# Shaping a minibinder against a FabA/FabZ dehydratase

The target is a beta-hydroxyacyl-(acyl-carrier-protein) dehydratase, FabA/FabZ, from Neisseriales: MQHATLPIASDHPAYAGHFPGRPVLPGVVLLDHAMLAIEDACQLQLSGLLLAKFHSPVSPGQALRLEFRQDAAAVAFTLFHEQRKVADGKFAIAVEQAG

The starting design is a 78-residue minibinder: GLEGLSDEEVRKIYLESLEKEKEKFKEEVLKNYSPERAKILLKIAKQVFKAFKKEFKGPPVEKLRHGYVDVVEVLDEN

A model of the two together, with the target as the first chain:
């Protein structure tokens, strides 16, 4: 099991208007950052999302910790803020130069 | 909060905000990533937005009114 901290700024522009009076980080921004962290740590490329569950919202200033493990052709992940599960799922690993 | 709004007004706010977020993410991805990476991210984004749209159209809005969203599941459709 590997882990990383996601460097998402408390003033990330995606918070604006999402939602009025209650800033919440979009799920696609979470996945984008998770994919970058996994690709860097595992030295691989991801090709898609096999599944995801979004359990709870992320507000500005909430630190995010990613835990992940590479299995055969996929990477399983879980995102936390402290003890609270934010999201989990699996990314597909790209097959390099497979045509 | 969204206290004092009807269920339909609350749902509309969430759906409109989701549509704005979709467009903003598409613009950022096309600007900041290679064409190959952008295709991957935009496909993922389509899966995610479809799931959240279904959730925001779905059950009683009381949790949405207070900023809570039930567990949203995204599955690979292909």
């Amino acid at each position: 099991m590997q882990h990383a901290t996601l460097p998402i700024a408390s003033d990330h522009p995606a918070y604006a208007g999402h939602f009025p009076g209650r800033p919440v980080l979009p799920g696609v921004v979470l996945l984008d950052h998770a994919m970058l962290a996994i690709e860097d740590a595992c030295q691989l490329q991801l090709s898609g999302l096999l599944l995801a569950k979004f359990h709870s919202p992320v507000s500005p200033g909430q630190a995010l910790r990613l835990e992940f493990r590479q299995d055969a052709a996929a990477v399983a992940f879980t995102l936390f803020h402290e003890q609270r599960k934010v999201a989990d799922g699996k990314f597909a690993i790209a097959v390099e130069q497979a045509g | 909060g969204l206290e004092g709004l009807s269920d339909e007004e609350v749902r509309k706010i969430y759906l409109e905000s989701l549509e704005k977020e979709k467009e903003k993410f598409k613009e950022e991805v096309l600007k900041n990533y290679s064409p190959e990476r952008a295709k991957i991210l935009l496909k993922i984004a389509k899966q995610v937005f479809k799931a959240f749209k279904k959730e925001f159209k779905g059950p009683p809005v009381e949790k949405l009114r207070h900023g809570y969203v039930d567990v949203v599941e995204v599955l690979d459709e292909n």

The binder's first helix lies against the target loop around His18 and Phe19. Its second helix covers a hydrophobic patch including target Val28, Met35 and Phe54, near acidic Asp32 and Glu39. A short binder strand pairs with the target strand running through Leu50 to Phe54.

All structures and binding effects here are computed predictions, not experimental measurements. Each round makes replacements in the reference, the best binder so far.

## Round 1: P59M

Binder Pro59 sits in a loop with no lasting target contact. What does methionine do there?

Result: The variant ranks higher and becomes the reference. Met59 makes no lasting contact either, but binder Glu21 gains packing on target Ala14, and binder Glu73 a salt bridge to target Lys53. The benefit may be indirect, through a more flexible loop.

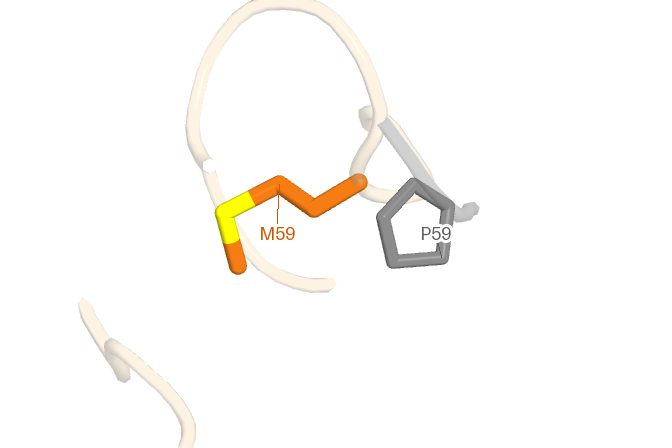
P59M, with the old side chain gray and the new one orange; target residues, otherwise blue, are too distant to appear. Each close-up shows one of several predicted models, with close polar atoms joined by dashes; a bond that most other predictions lack is treated as absent in the text.

## Round 2: E21V/I40F/F52L

In the first helix, Glu21 rests against target Ala14, His18 and Pro26. In the second, Ile40 touches target Ser47, and Phe52 meets target Phe54. How do these hydrophobic replacements fare?

Result: Computed binding goes down. Phe40 adds target Met35 and Leu46, but Val21 loses Ala14 and Leu52 leaves Phe54. The lost aromatic pairing may contribute.

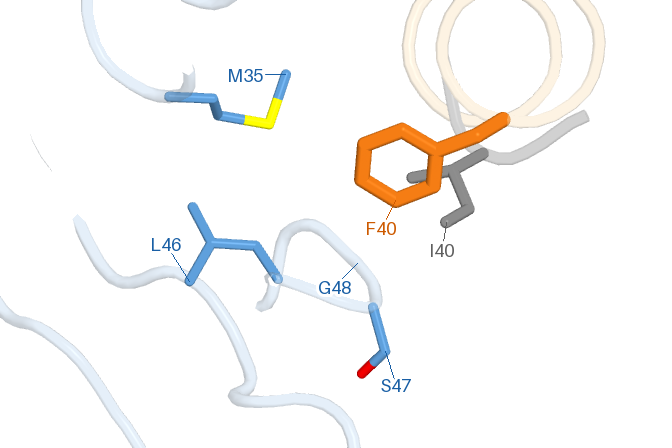
I40F beside target Met35, Leu46, Ser47 and Gly48.

## Round 3: L18W/E21Q/Y33R

First-helix Leu18 touches target Phe19, Glu21 lies against target His18, and loop residue Tyr33 hydrogen-bonds to target Asp32. What happens when all three change?

Result: Predicted binding is weaker. Gln21 hydrogen-bonds to the target's Ala14 backbone and Arg33 forms a salt bridge with Asp32, but Trp18 only grazes Phe19, perhaps because its large ring fits poorly.

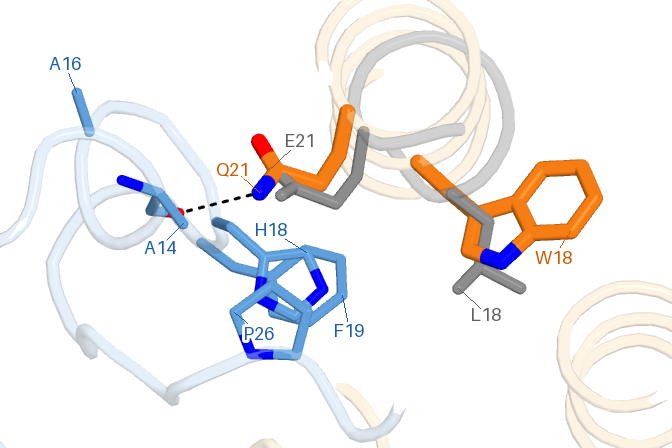
E21Q/L18W near target Ala14, His18, Phe19 and Pro26.

## Round 4: I44W/L75I/D76L

Second-helix Ile44 nestles against target Met35, Gly48 and Leu49. Strand residue Leu75 brushes target Leu50 and Leu51, and loop residue Asp76 touches Leu50. How does this surface take more hydrophobic bulk?

Result: The design ranks far lower. Trp44 additionally reaches target Val28, Leu31 and Asp32, Ile75 settles on Leu51, and Leu76 contacts Leu49 and Leu50. However, binder Gln47 loses its hydrogen bond to the Leu49 backbone. Tryptophan may wedge the helix out of position, so extra contacts need not mean better fit.

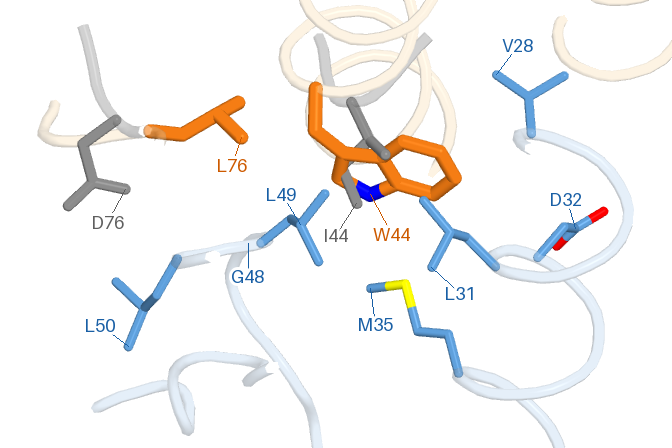
I44W/D76L with target Val28, Leu31, Asp32, Met35, Leu49 and Leu50.

## Round 5: L75V

Binder Leu75 only skims target Leu50 and Leu51. Does valine, a common strand residue, make a difference?

Result: Computed binding is essentially unchanged, and the reference stays. Val75 skims the same pair, suggesting that this side chain contributes little.

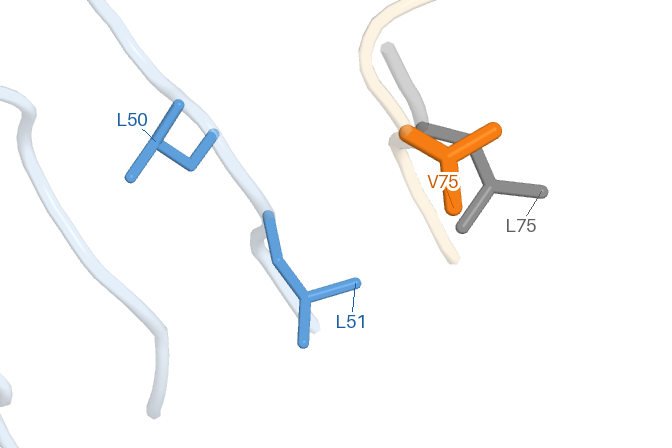
L75V next to target Leu50 and Leu51.

## Round 6: E28Y

Glu28, in the binder's first helix, has no regular target partner. What does tyrosine do here?

Result: The variant ranks about level and is not kept. Tyr28 just reaches target Asp32, probably too lightly to matter.

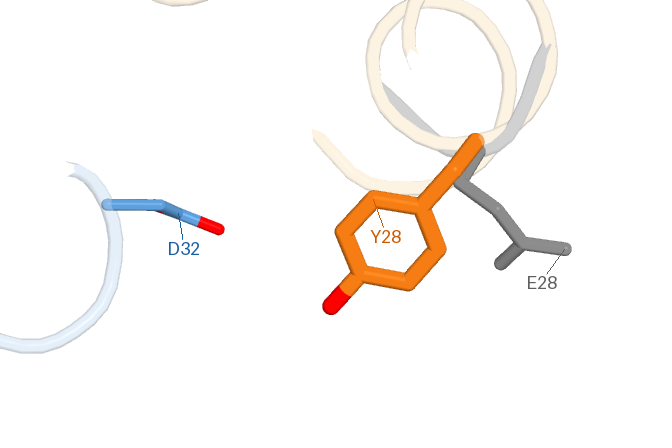
E28Y near target Asp32.

## Round 7: E21W/Q47W/V48W

Binder Glu21 touches target Ala14, His18 and Pro26. In the second helix, Gln47 bonds to the target's Leu49 backbone, and Val48 meets target Val28 and Phe54. What if each becomes tryptophan?

Result: Predicted binding is much weaker. Trp21 extends to target Val28 and Val29, Trp47 gives up the hydrogen bond, and Trp48 lies on target Gly27 and Phe54. Binder Ser17 also loses its bond to target Gly17, so crowding may be shifting both helices.

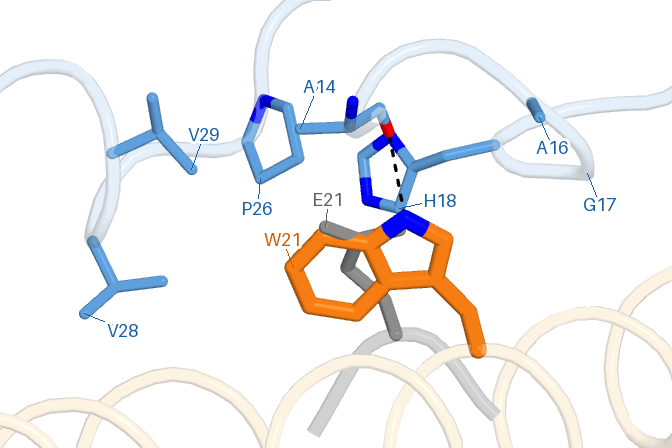
E21W among target Ala14, His18, Pro26, Val28 and Val29.

## Round 8: E21L/Y33V/L75I

Binder Glu21 sits by target Ala14, Tyr33 bonds to target Asp32, and Leu75 brushes the target strand. How do aliphatic replacements compare?

Result: Together they underperform in silico. Leu21 keeps target His18 and Pro26 but loses Ala14, Val33 has no stable partner, and Ile75 remains peripheral. Binder Arg37 gains a salt bridge to Asp32, apparently without offsetting the changes.

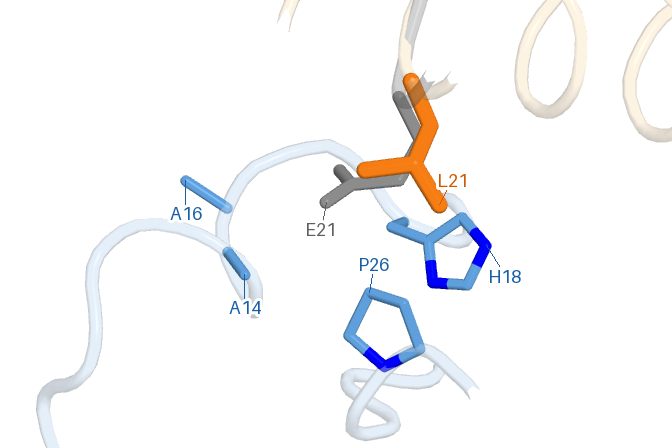
E21L with target Ala14, Ala16, His18 and Pro26.

## Round 9: R37Q/V48L/E73Y

Second-helix Arg37 and strand residue Glu73 form salt bridges with target Glu39 and Lys53, respectively. Binder Val48 touches target Val28 and Phe54. What follows from removing both charges and enlarging the valine?

Result: Computed binding goes down sharply. Leu48 adds target Leu31 and Tyr73 meets Phe54, but both bridges vanish, as does binder Val72's backbone bond to Phe54. Lost charge pairing and a disturbed strand are plausible causes.

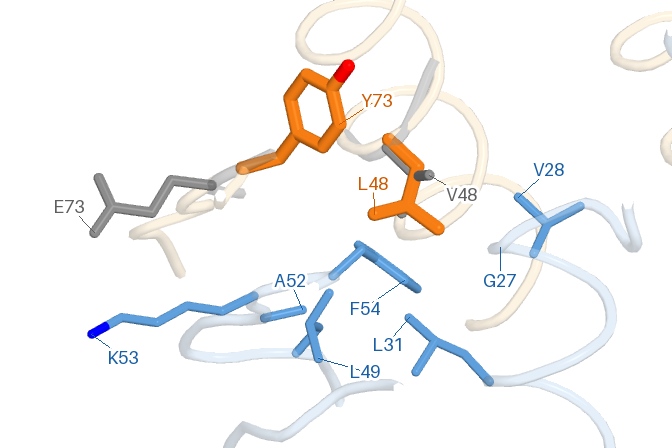
V48L/E73Y near target Val28, Leu31, Lys53 and Phe54.

## Round 10: Y33K

Binder Tyr33 leans on target Asp32 and hydrogen-bonds to it. How does a positive charge compare?

Result: Predicted binding holds steady, so tyrosine stays. Lys33 makes a salt bridge with Asp32, apparently an even trade.

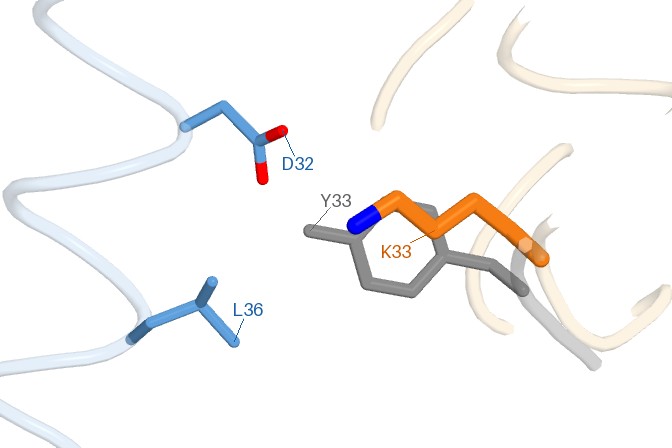
Y33K beside target Asp32 and Leu36.

## Round 11: E21M/R37V/G67E

Binder Glu21 contacts target His18, Arg37 pairs with target Glu39, and loop residue Gly67 grazes target Arg22. What does this redistribution of charge do?

Result: The variant ranks far lower. It cannot be placed reliably on the target, so contacts offer no explanation. Chemically, valine cannot form arginine's salt bridge, and replacing glycine might strain the loop.

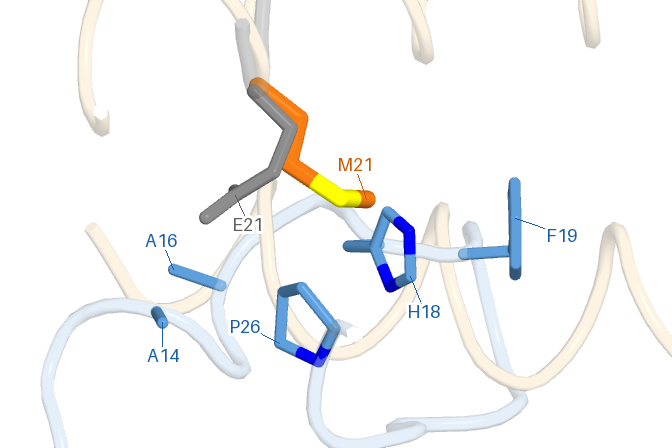
E21M, with the variant overlaid on the reference's pose, near target Ala14, His18, Phe19 and Pro26.

## Round 12: Y33R/Q47L/D76N

Binder Tyr33 bonds to target Asp32, Gln47 bonds to the target's Leu49 backbone, and Asp76 rests on target Leu50. How does this combination fare?

Result: It outperforms the reference in silico and takes its place. Arg33 forms a salt bridge with Asp32, and Leu47 has no lasting contact. Asn76 hydrogen-bonds to the Leu49 backbone and pairs backbone to backbone with Leu50. Unlike aspartate, asparagine has a side-chain donor, which may secure the strand's end, though its effect is not isolated.

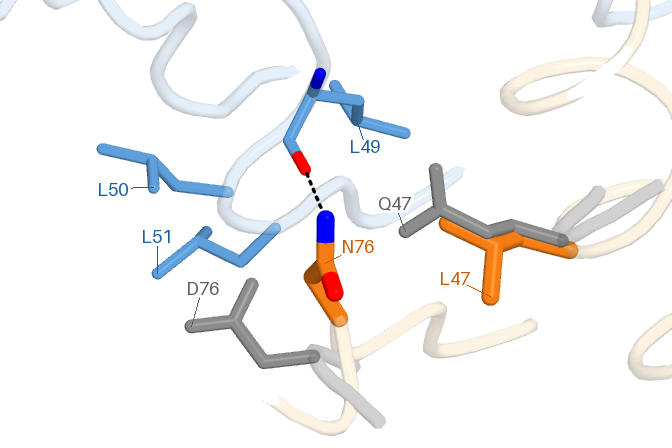
D76N/Q47L along target Leu49, Leu50 and Leu51.

## Round 13: K22Y/F56Y/L75V

First-helix Lys22 has no regular partner, second-helix Phe56 touches target Phe19, and Leu75 skims target Leu50 and Leu51. What do two tyrosines and a valine change?

Result: Computed binding goes up, making this the reference. The new residues contact the target much as the old ones do, while binder Leu18 gains packing on Phe19 and binder Val48 loosens against target Val28 and Phe54. Since L75V alone is neutral in round 5, the tyrosines are likelier contributors, but the contacts do not show why.

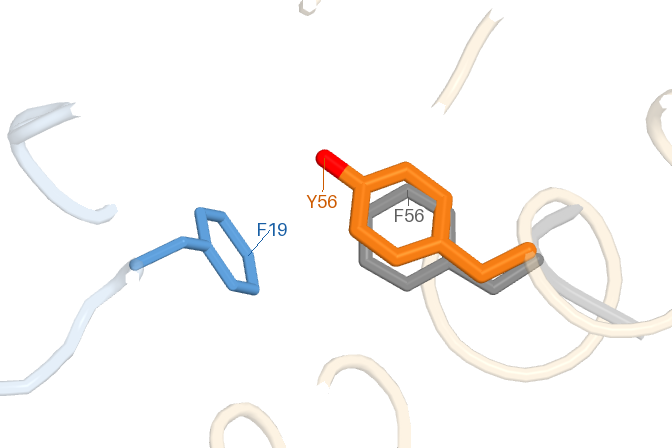
F56Y beside target Phe19.

## Round 14: E21M/R33N/I40S

Binder Glu21 now touches target His18 and Pro26, Arg33 pairs with target Asp32, and Ile40 meets target Ser47. What is the net effect of replacing them?

Result: The ranking hardly moves, and the reference stands. Met21 adds target Val28, Ser40 keeps Ser47, and Asn33 disengages. Binder Arg37 picks up a salt bridge to Asp32, which may compensate.

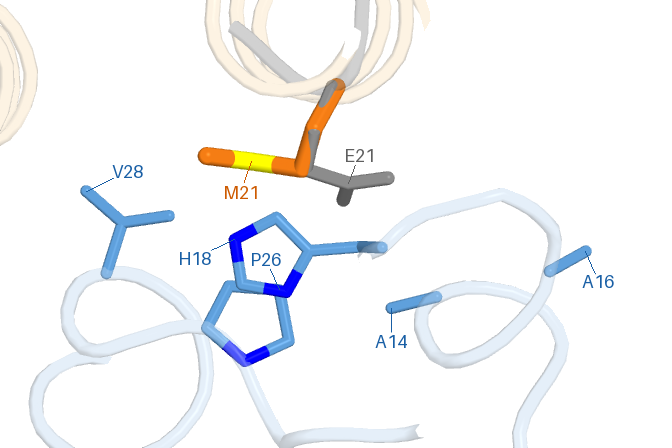
E21M with target His18, Pro26 and Val28.

## Round 15: R33H/V48H/V75F

Binder Arg33 pairs with target Asp32, Val48 lightly touches target Gly27, Val28 and Leu31, and Val75 skims target Leu50 and Leu51. How do rings behave at these positions?

Result: The set is expected to hurt binding greatly. His33 loses the salt bridge, His48 presses on target Gly27, Val28 and Phe54, and Phe75 lies on Leu51. Burying a polar histidine in the hydrophobic patch may be costly.

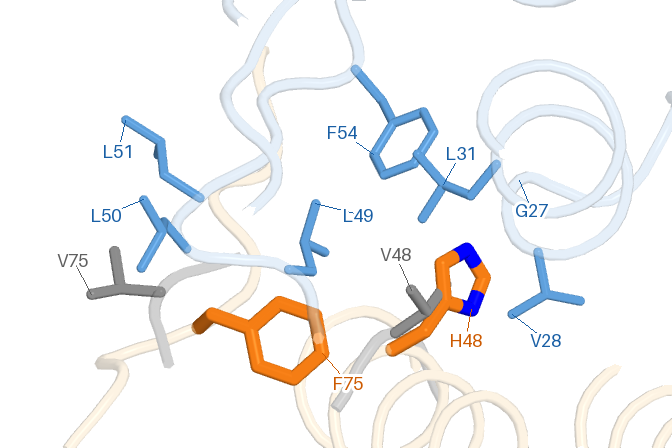
V48H/V75F with target Gly27, Val28, Leu51 and Phe54.

## Round 16: Y14W

Tyr14, in the binder's first helix, lies against target Phe19. What does a larger ring do?

Result: Predicted binding is weaker. Trp14 still touches Phe19, but binder Leu18 loses its packing there, suggesting that tryptophan crowds its neighbor.

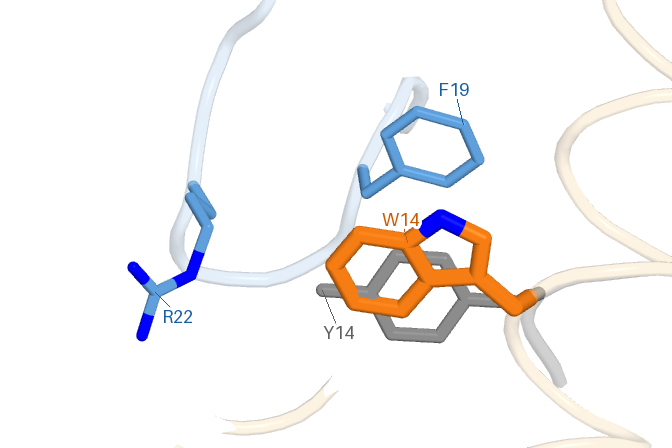
Y14W near target Phe19 and Arg22.

## What the target wants

The best design comes from round 13, carries K22Y/Y33R/Q47L/F56Y/P59M/L75V/D76N, and ranks far higher than the start, with a confidently predicted interface.

Its sequence: GLEGLSDEEVRKIYLESLEKEYEKFKEEVLKNRSPERAKILLKIAKLVFKAFKKEYKGMPVEKLRHGYVDVVEVVNEN

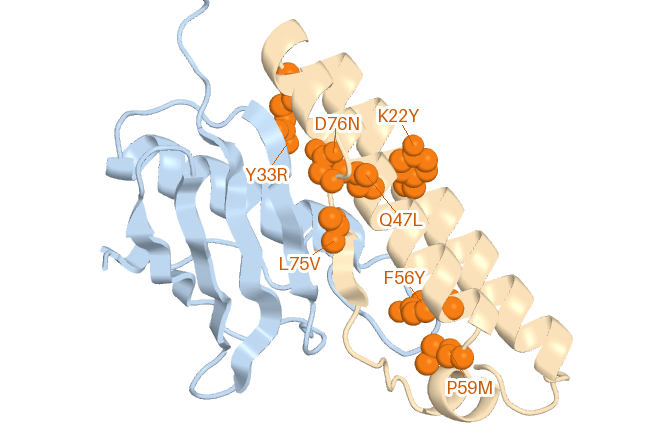
The whole final complex, with the target pale blue, the binder pale orange and side chains that differ from the start as orange spheres.

The predictions favor a snug cluster around target Phe19, built from binder Tyr14, Leu18 and Tyr56, with Ser17 bonding to the target's Gly17 backbone. Hydrophobic binder Phe25, Ile44 and Phe52 cover target Val28, Met35 and Phe54, respectively. Binder Val72, Val74 and Asn76 supply backbone pairing along the target strand, with the asparagine adding a bond to target Leu49.

They also favor positive charge facing target Asp32 and Glu39. Both variants lacking binder Arg37 rank far lower, though each has other replacements. Binder position 33 is more forgiving, accepting tyrosine, lysine or arginine. At position 21, glutamate is the safest choice, although methionine appears in one level-ranking variant.

The predictions mainly discourage added bulk in occupied spaces. Every variant introducing tryptophan ranks lower, and every one enlarging binder Val48 ranks far lower, though of these replacements only Y14W is tested alone. The favored binder keeps position 48 small and nonpolar and leaves the strand pairing intact.